# Substitutions in a minibinder against UPF0102 protein A2373_00685

Target sequence: MKTEKRKTGDRGEDIASSFLIKNKYKIIARNFNTRGGEIDIIAQCKTGKIKTLCFVEVKTRQNDDGSAERATGAGKLSRLFSAARAYCLDNNIDMENTPIQFEQVSVYLNEKTGQPECAHFVIPVD

Starting binder sequence: SAEREARRQRRLLRRLERFAENIDGMTPRELISEVKKAKEFVLENPEDFPLPIQYQVVRIYNFSLMLYFAGEPITEEDKEEVRRYIRELAELI

In silico complex, binder last:
Amino acid sequence: MKTEKRKTGDRGEDIASSFLIKNKYKIIARNFNTRGGEIDIIAQCKTGKIKTLCFVEVKTRQNDDGSAERATGAGKLSRLFSAARAYCLDNNIDMENTPIQFEQVSVYLNEKTGQPECAHFVIPVD
Amino acid sequence: SAEREARRQRRLLRRLERFAENIDGMTPRELISEVKKAKEFVLENPEDFPLPIQYQVVRIYNFSLMLYFAGEPITEEDKEEVRRYIRELAELI
Repeated sequence: MKTEKRKTGDRGEDIASSFLIKNKYKIIARNFNTRGGEIDIIAQCKTGKIKTLCFVEVKTRQNDDGSAERATGAGKLSRLFSAARAYCLDNNIDMENTPIQFEQVSVYLNEKTGQPECAHFVIPVD
Repeated sequence: SAEREARRQRRLLRRLERFAENIDGMTPRELISEVKKAKEFVLENPEDFPLPIQYQVVRIYNFSLMLYFAGEPITEEDKEEVRRYIRELAELI
């Protein structure tokens, strides 16, 4: 049985998945977990002829309160990278030759307006 | 056009060769920052770069990403590997 907090997170992830699909991503996997980290959504997008494997962090909020969207911190990004390596090994993906990208989708539920909103960006590495 | 393609491919190679000449003084952050620029240039202009070139730039970038997350100074072996990847790129151009 799921708590209210877990149900809210599941809704945010579902909204993020729908947002990514609308933006021509293919959802490959969700909720991939390792000892060193986790990935909320694994998806594929295409730029020209190149298919990029995208490791996506989802953050869910009740309101768009205008707080600055902080880039995922260096520690969290390092854990996301470790999880991405584990995913590639588990799935026989040649990470050396596969384009990869780390992304974030921030989901604002906006229950008062009834219109969820998403902010989507690439997590900077450098 | 074939002329634009050739020019852009030579520009990519020259950038990466100049980068390789200066690698001895680079940190992992500097390394990934420079390779990222090359990757973006290639992937934003895919019709000017045959797929083998696109994948080679991805390979250089992914290696740089691995070095960045290792959190260690770049070794002489790491530098030699980057130079090898760039030489392989030169053979494609």

The target was the bacterial UPF0102 protein A2373_00685. Its site combined nonpolar side chains (Ile50, Leu77, Phe81, Pro99, Ile100 and Val125) with two acidic loop residues, Glu96 and Asp126. The 93-residue binder met it mainly through helix 3, flanked by helices 2 and 4. All structures and binding outcomes here were computed, not measured.

Each design was made from, and compared with, the best binder so far, called the parent sequence. Substitutions always refer to the binder.

## Design 1

The substitutions p.Arg59Pro and p.Leu65Phe both fell in helix 3. Arg59 had formed a salt bridge with target Glu96, and Leu65 had rested against target Phe81, Ile100 and Val125. The pair was computed to be highly unfavorable, and no reliable binding pose emerged. Proline may have distorted the helix, or phenylalanine may have crowded the space that leucine filled.

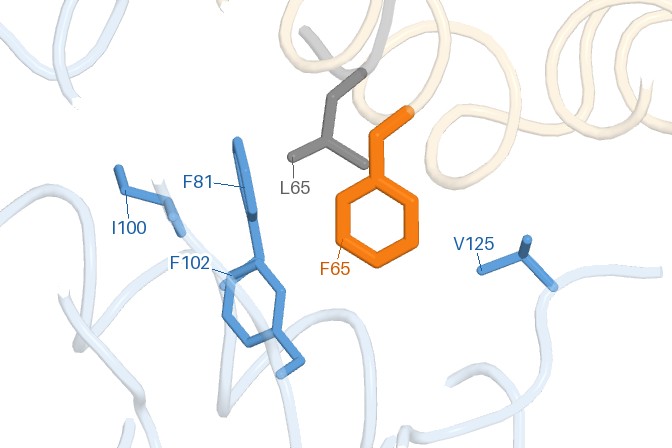
The p.Leu65Phe substitution beside target Phe81, Ile100, Phe102 and Val125, with the old side chain gray, the new one orange and target residues blue. Dashes in these pictures mark polar contacts in a single prediction; the text counts only contacts that most of the models share.

## Design 2

In helix 3, p.Tyr55Phe altered a ring lying against target Ile50 and Pro99, while p.Arg59Ala replaced the salt-bridge partner of target Glu96. The result was a far poorer predicted binder that could not be placed with confidence. Losing arginine's charge and reach, tyrosine's hydroxyl, or both could have been responsible.

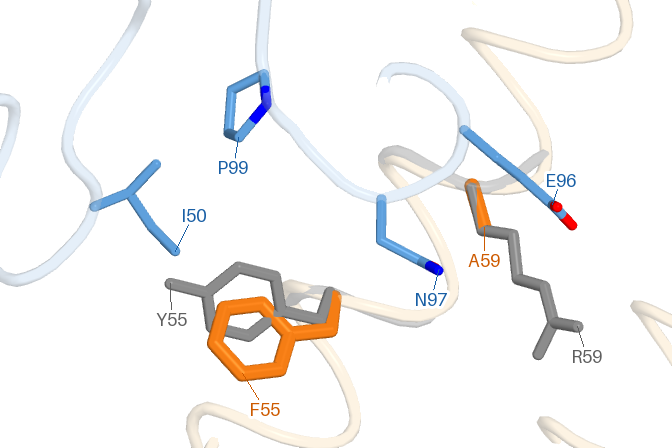
The p.Tyr55Phe and p.Arg59Ala substitutions laid onto the parent pose, near target Ile50, Glu96, Asn97 and Pro99.

## Design 3

The single substitution p.Arg29Glu reversed the charge of a helix 2 residue that had only grazed target Asp126. This variant was expected to be a weaker binder, and its pose was uncertain. Repulsion between the new carboxylate and the target's aspartate was a plausible cause, since charges interact even without close contact.

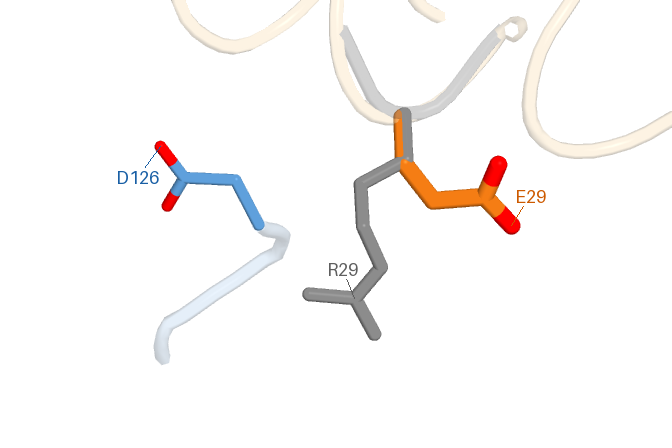
The p.Arg29Glu substitution laid onto the parent pose, near target Asp126.

## Design 4

With p.Val58Asn, a polar amide replaced a small nonpolar helix 3 side chain that touched target Pro99. Predicted binding was essentially unchanged, and the parent sequence was retained. Asn58 lay against the same proline, suggesting that this contact did not require a strictly hydrophobic residue.

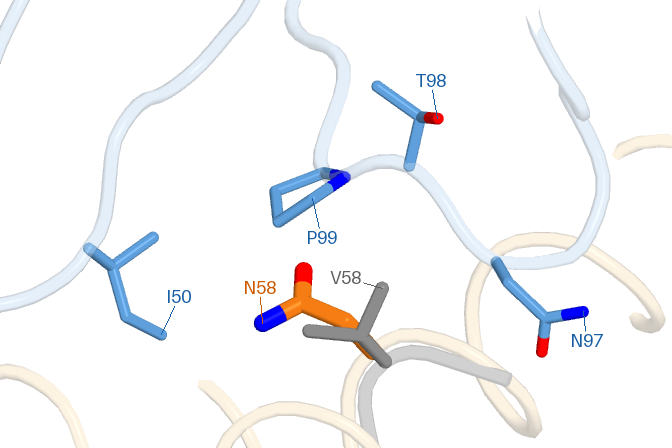
The p.Val58Asn substitution with target Ile50, Asn97, Thr98 and Pro99.

## Design 5

This design combined p.Arg29Asp and p.Lys36Ala in helix 2 with p.Phe69Tyr in helix 3. Arg29 had brushed target Asp126, Lys36 had formed a salt bridge with it, and Phe69 had covered target Leu77, Ser78 and Phe81. A large predicted loss followed, with no dependable model of the complex. Helix 2 had become more negative beside an acid, and a hydroxyl had been added at a largely nonpolar contact; either could have hurt.

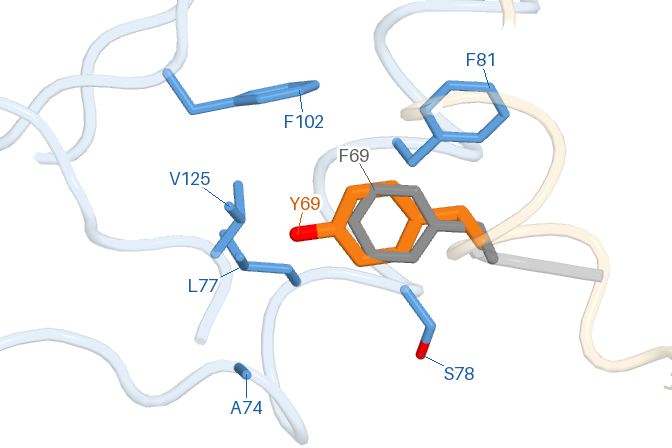
The p.Phe69Tyr substitution among target residues including Leu77, Ser78 and Phe81.

## Design 6

Here p.Ser33Asp changed a helix 2 residue at the fringe of target Asp126, and p.Tyr55Arg replaced the helix 3 ring over target Ile50 and Pro99. The design was far inferior by the score, and its placement was unresolved. The added acid may have repelled target Asp126, while charged arginine was probably a poor match for the nonpolar surface under the ring.

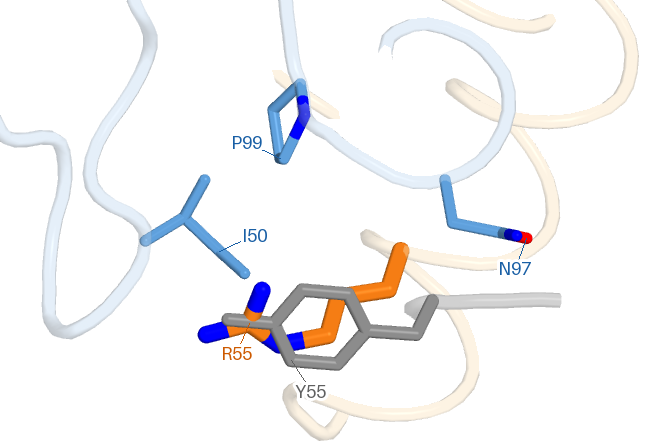
The p.Tyr55Arg substitution with target Ile50, Asn97 and Pro99.

## Design 7

The substitutions were p.Lys36Arg in helix 2, and p.Tyr61Trp and p.Tyr68Ile in helix 3. Lys36 had paired with target Asp126, Tyr61 had skimmed target Val125, and Tyr68 had leaned on that valine and hydrogen-bonded to its backbone. Together they were computed to be unfavorable, leaving no trustworthy pose. Isoleucine lacks the hydroxyl for that hydrogen bond, although the bulkier arginine or tryptophan might also have interfered.

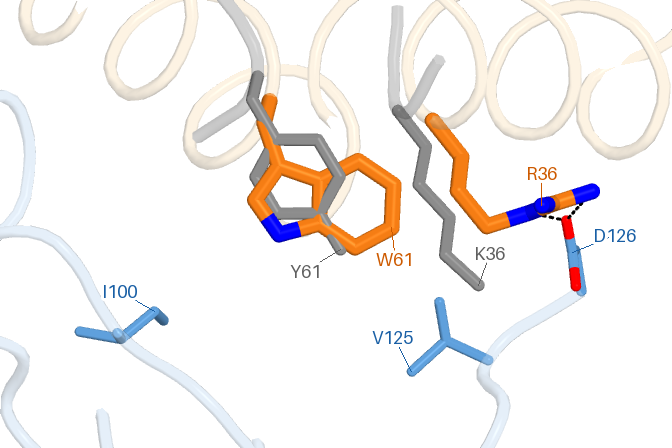
The p.Lys36Arg and p.Tyr61Trp substitutions near target Ile100, Val125 and Asp126.

## Design 8

Toward opposite ends of helix 3, p.Gln54Leu changed a contact with target Ile50, and p.Phe69Leu changed the contact with target Leu77, Ser78 and Phe81. The variant was expected to be a much weaker binder, and its contacts could not be assigned. Leucine may have covered the target helix less fully than a flat ring, but the loss of glutamine was not tested separately.

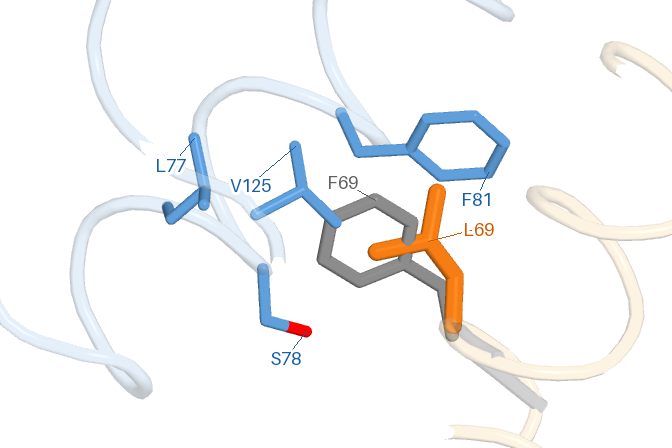
The p.Phe69Leu substitution laid onto the parent pose, with target Leu77, Ser78, Phe81 and Val125.

## Design 9

In helix 4, p.Glu81Arg reversed the charge of a binder residue with no persistent target contact. This brought a predicted gain, and the design became the parent sequence.

Binder Arg81 formed a salt bridge with target Glu96, and binder Tyr85 settled against the same glutamate. Binder Arg59 gave up its own bridge and gained contact with target Asn97. Since one bridge replaced another, the benefit may have come from a more positive environment and closer packing around the target's acid.

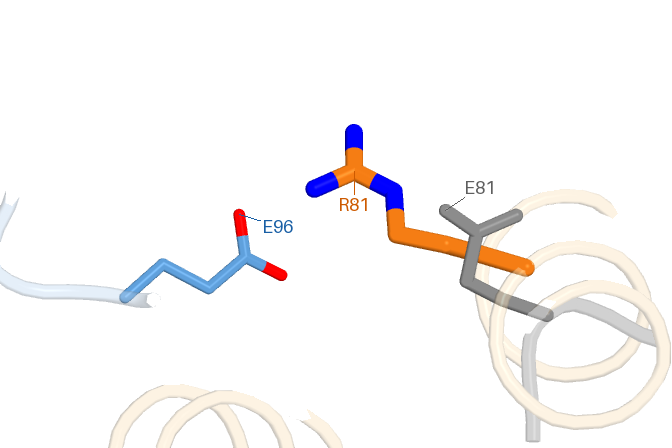
The p.Glu81Arg substitution beside target Glu96.

## Design 10

The substitution p.Leu51Gly removed a helix 3 side chain that had lain against target Lys49 and Ile50. It gave a poorer predicted binder and was not kept.

Gly51 made only slight contact with target Lys49. Binder Leu43 and Pro46 now met target Thr47 and Gly48, respectively, and binder Gln54 hydrogen-bonded to the backbone of target Lys49, but binder Arg59 and Tyr85 lost their packing against target Glu96. The new contacts apparently did not compensate, and flexible glycine may also have loosened the helix.

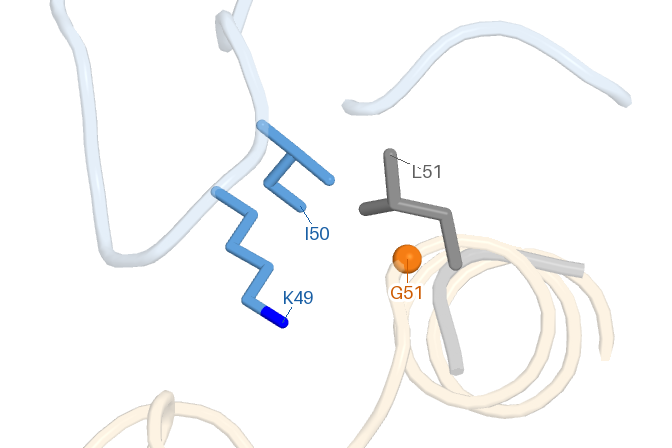
The p.Leu51Gly substitution with target Lys49 and Ile50.

## Design 11

On its own, p.Leu65Val shortened the helix 3 side chain nestled among target Phe81, Ile100 and Val125. The predicted loss was large, and no well-defined complex remained. Valine probably could not reach far enough into this hydrophobic patch, and its branching near the backbone also suits helices less well.

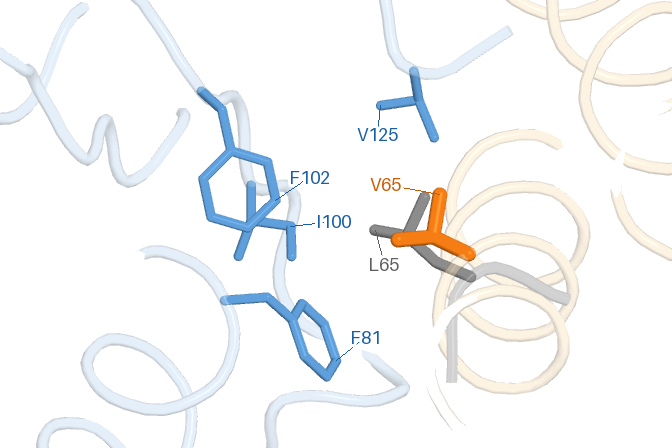
The p.Leu65Val substitution among target Phe81, Ile100, Phe102 and Val125.

## Design 12

This design joined p.Arg29Lys and p.Pro46Tyr in helix 2 with p.Thr75Ser in a loop. None of the old residues touched the target consistently in the parent sequence. The combination was superior by the score, and all three were carried forward.

Tyr46 lay against target Thr47 and Gly48, Lys29 grazed target Asp126, and Ser75 stayed off the interface. Binder Arg59 also regained its salt bridge with target Glu96. The ring's extension of the interface was a plausible contributor, though no variant isolated it.

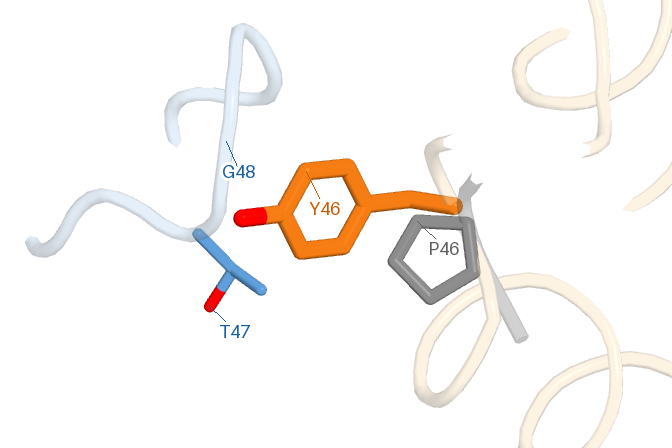
The p.Pro46Tyr substitution beside target Thr47 and Gly48.

## Design 13

In helix 1, p.Phe19Val changed a residue without lasting target contact; in helix 2, p.Leu43Arg changed one that lightly touched target Thr47 and Ile50. The pair was computed to be favorable and entered the parent sequence. Val19 remained off the interface, Arg43 only brushed target Thr47, and binder Leu51 gained packing against target Lys49. These small shifts did not clearly explain the result.

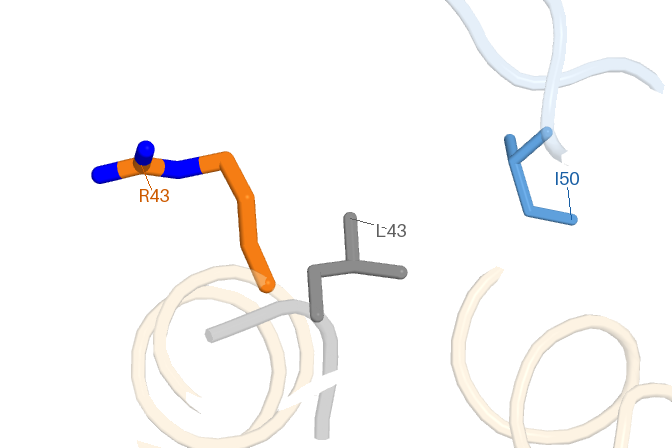
The p.Leu43Arg substitution near target Ile50.

## Design 14

The substitutions were p.Glu17Arg in helix 1, p.Gly25Glu in a loop and p.Lys36Thr in helix 2. Only Lys36 had reached the target, by now just skimming its Pro124 and Val125. The design was about level by the score and was not adopted. None of the new residues made steady contact, suggesting that binder Lys36 was dispensable in this background.

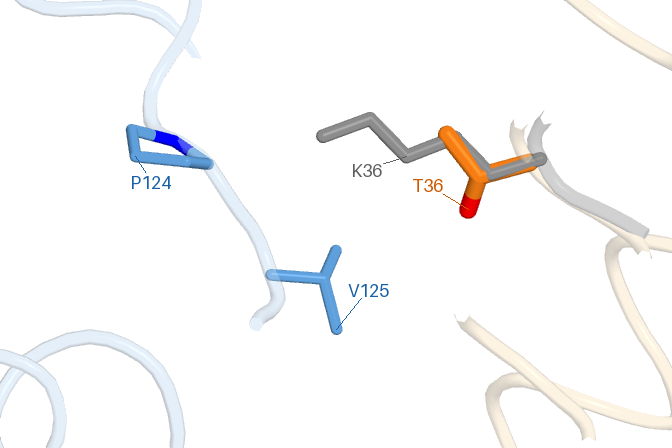
The p.Lys36Thr substitution near target Pro124 and Val125.

## Design 15

With p.Arg59Lys, helix 3 kept a positive charge where arginine had touched target Glu96 and Asn97 and formed a salt bridge with the former. There was no clear predicted gain or loss, so arginine stayed. Lys59 still lay against target Glu96, without the bridge. A long, basic side chain may have sufficed, particularly with binder Arg81 available to the same acid.

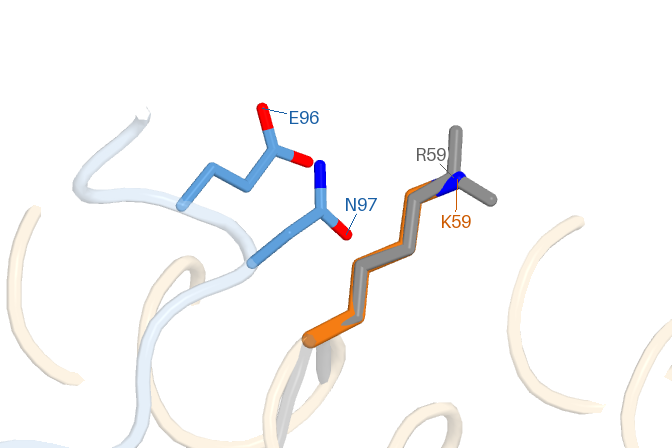
The p.Arg59Lys substitution with target Glu96 and Asn97.

## Design 16

Helix 3 received p.Arg59Asn, p.Tyr61Arg and p.Leu65Phe. Arg59 had engaged target Glu96 and Asn97, Tyr61 had grazed target Val125, and Leu65 had fitted against target Phe81 and Val125. The design was a much poorer predicted binder, with no credible pose. As in design 1, phenylalanine may have been too bulky, but both designs also removed the long, basic residue at binder position 59, and Arg61 here added a charge near nonpolar surface.

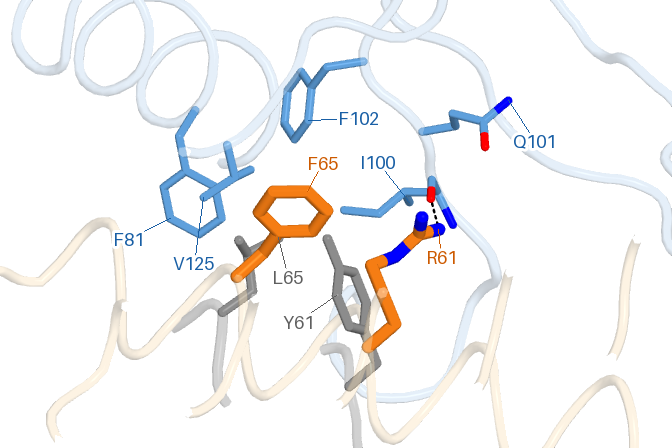
The p.Leu65Phe and p.Tyr61Arg substitutions with target Phe81, Ile100, Gln101, Phe102 and Val125.

## Design 17

This design combined p.Arg43Gly in helix 2 with p.Tyr55Phe and p.Met66Glu in helix 3. Arg43 and Met66 had made marginal contact with target Thr47 and Phe81, respectively, while Tyr55 had covered target Ile50 and Pro99. The set was computed to be strongly unfavorable.

Phe55 preserved the ring's contacts, Gly43 had no stable partner, and Glu66 lightly touched target Phe81 and Arg85. Glycine in a helix or a carboxylate beside an aromatic ring could have been costly. So could the missing hydroxyl, a feature shared with design 2.

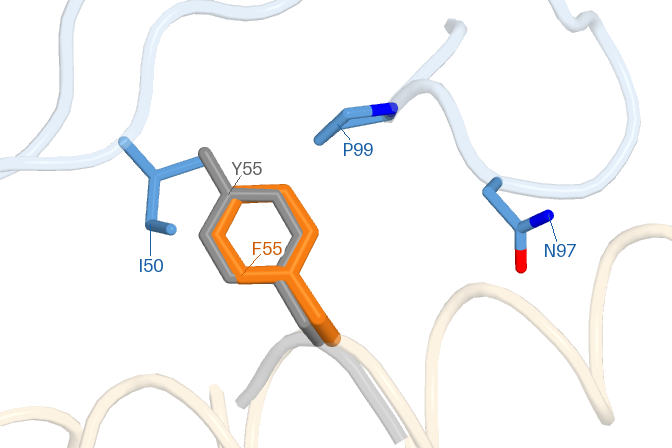
The p.Tyr55Phe substitution with target Ile50, Asn97 and Pro99.

## Design 18

The substitution p.Lys29Ser shortened and neutralized a helix 2 side chain that had come to rest against target Asp126. Binding was expected to be about the same, and lysine was retained. Ser29 scarcely reached the aspartate. Taken with design 3, this suggested that avoiding a negative charge here mattered more than supplying a positive one, although the backgrounds differed.

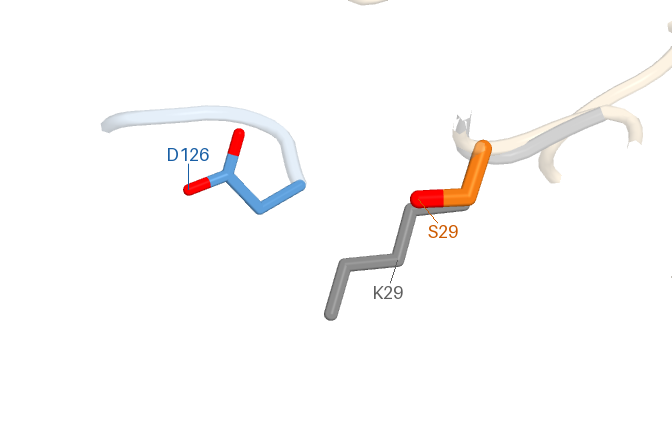
The p.Lys29Ser substitution beside target Asp126.

## The best design and what the predictions favored

Design 13 was the best overall, with this sequence: SAEREARRQRRLLRRLERVAENIDGMTPKELISEVKKAKEFVRENYEDFPLPIQYQVVRIYNFSLMLYFAGEPISEEDKERVRRYIRELAELI

It carried p.Phe19Val, p.Arg29Lys, p.Leu43Arg, p.Pro46Tyr, p.Thr75Ser and p.Glu81Arg. It was a far better predicted binder than the start, with a confidently modelled interface.

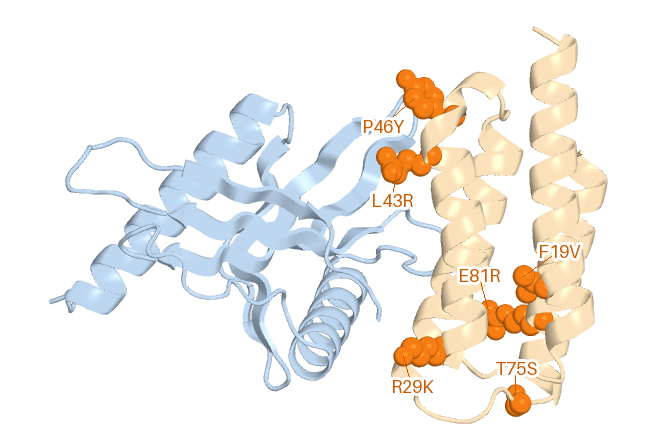
The whole final complex, with the target pale blue, the binder pale orange and side chains that differ from the start as orange spheres.

The predictions favored a closely fitted, largely nonpolar face on helix 3. Binder Leu65, against target Phe81 and Val125, had the clearest support, followed by Leu51 against target Lys49 and Ile50. The binder's aromatic Tyr55, Tyr68 and Phe69 also appeared worth keeping, although they were only changed alongside other residues. Binder Asn62, never varied, hydrogen-bonded to the backbone of target Met95, Glu96 and Thr98, while binder position 58 accepted valine or asparagine.

Around target Glu96, the favored binder offered Arg81, arginine or lysine at position 59, and a hydrogen bond from Tyr85. A tyrosine at binder position 46 accompanied a further predicted gain at the edge of the site. The predictions argued against acidic residues facing target Glu96 or Asp126, shorter side chains at binder positions 51 and 65, and, less certainly, extra bulk at position 65 or new glycine or proline within the contacting helices.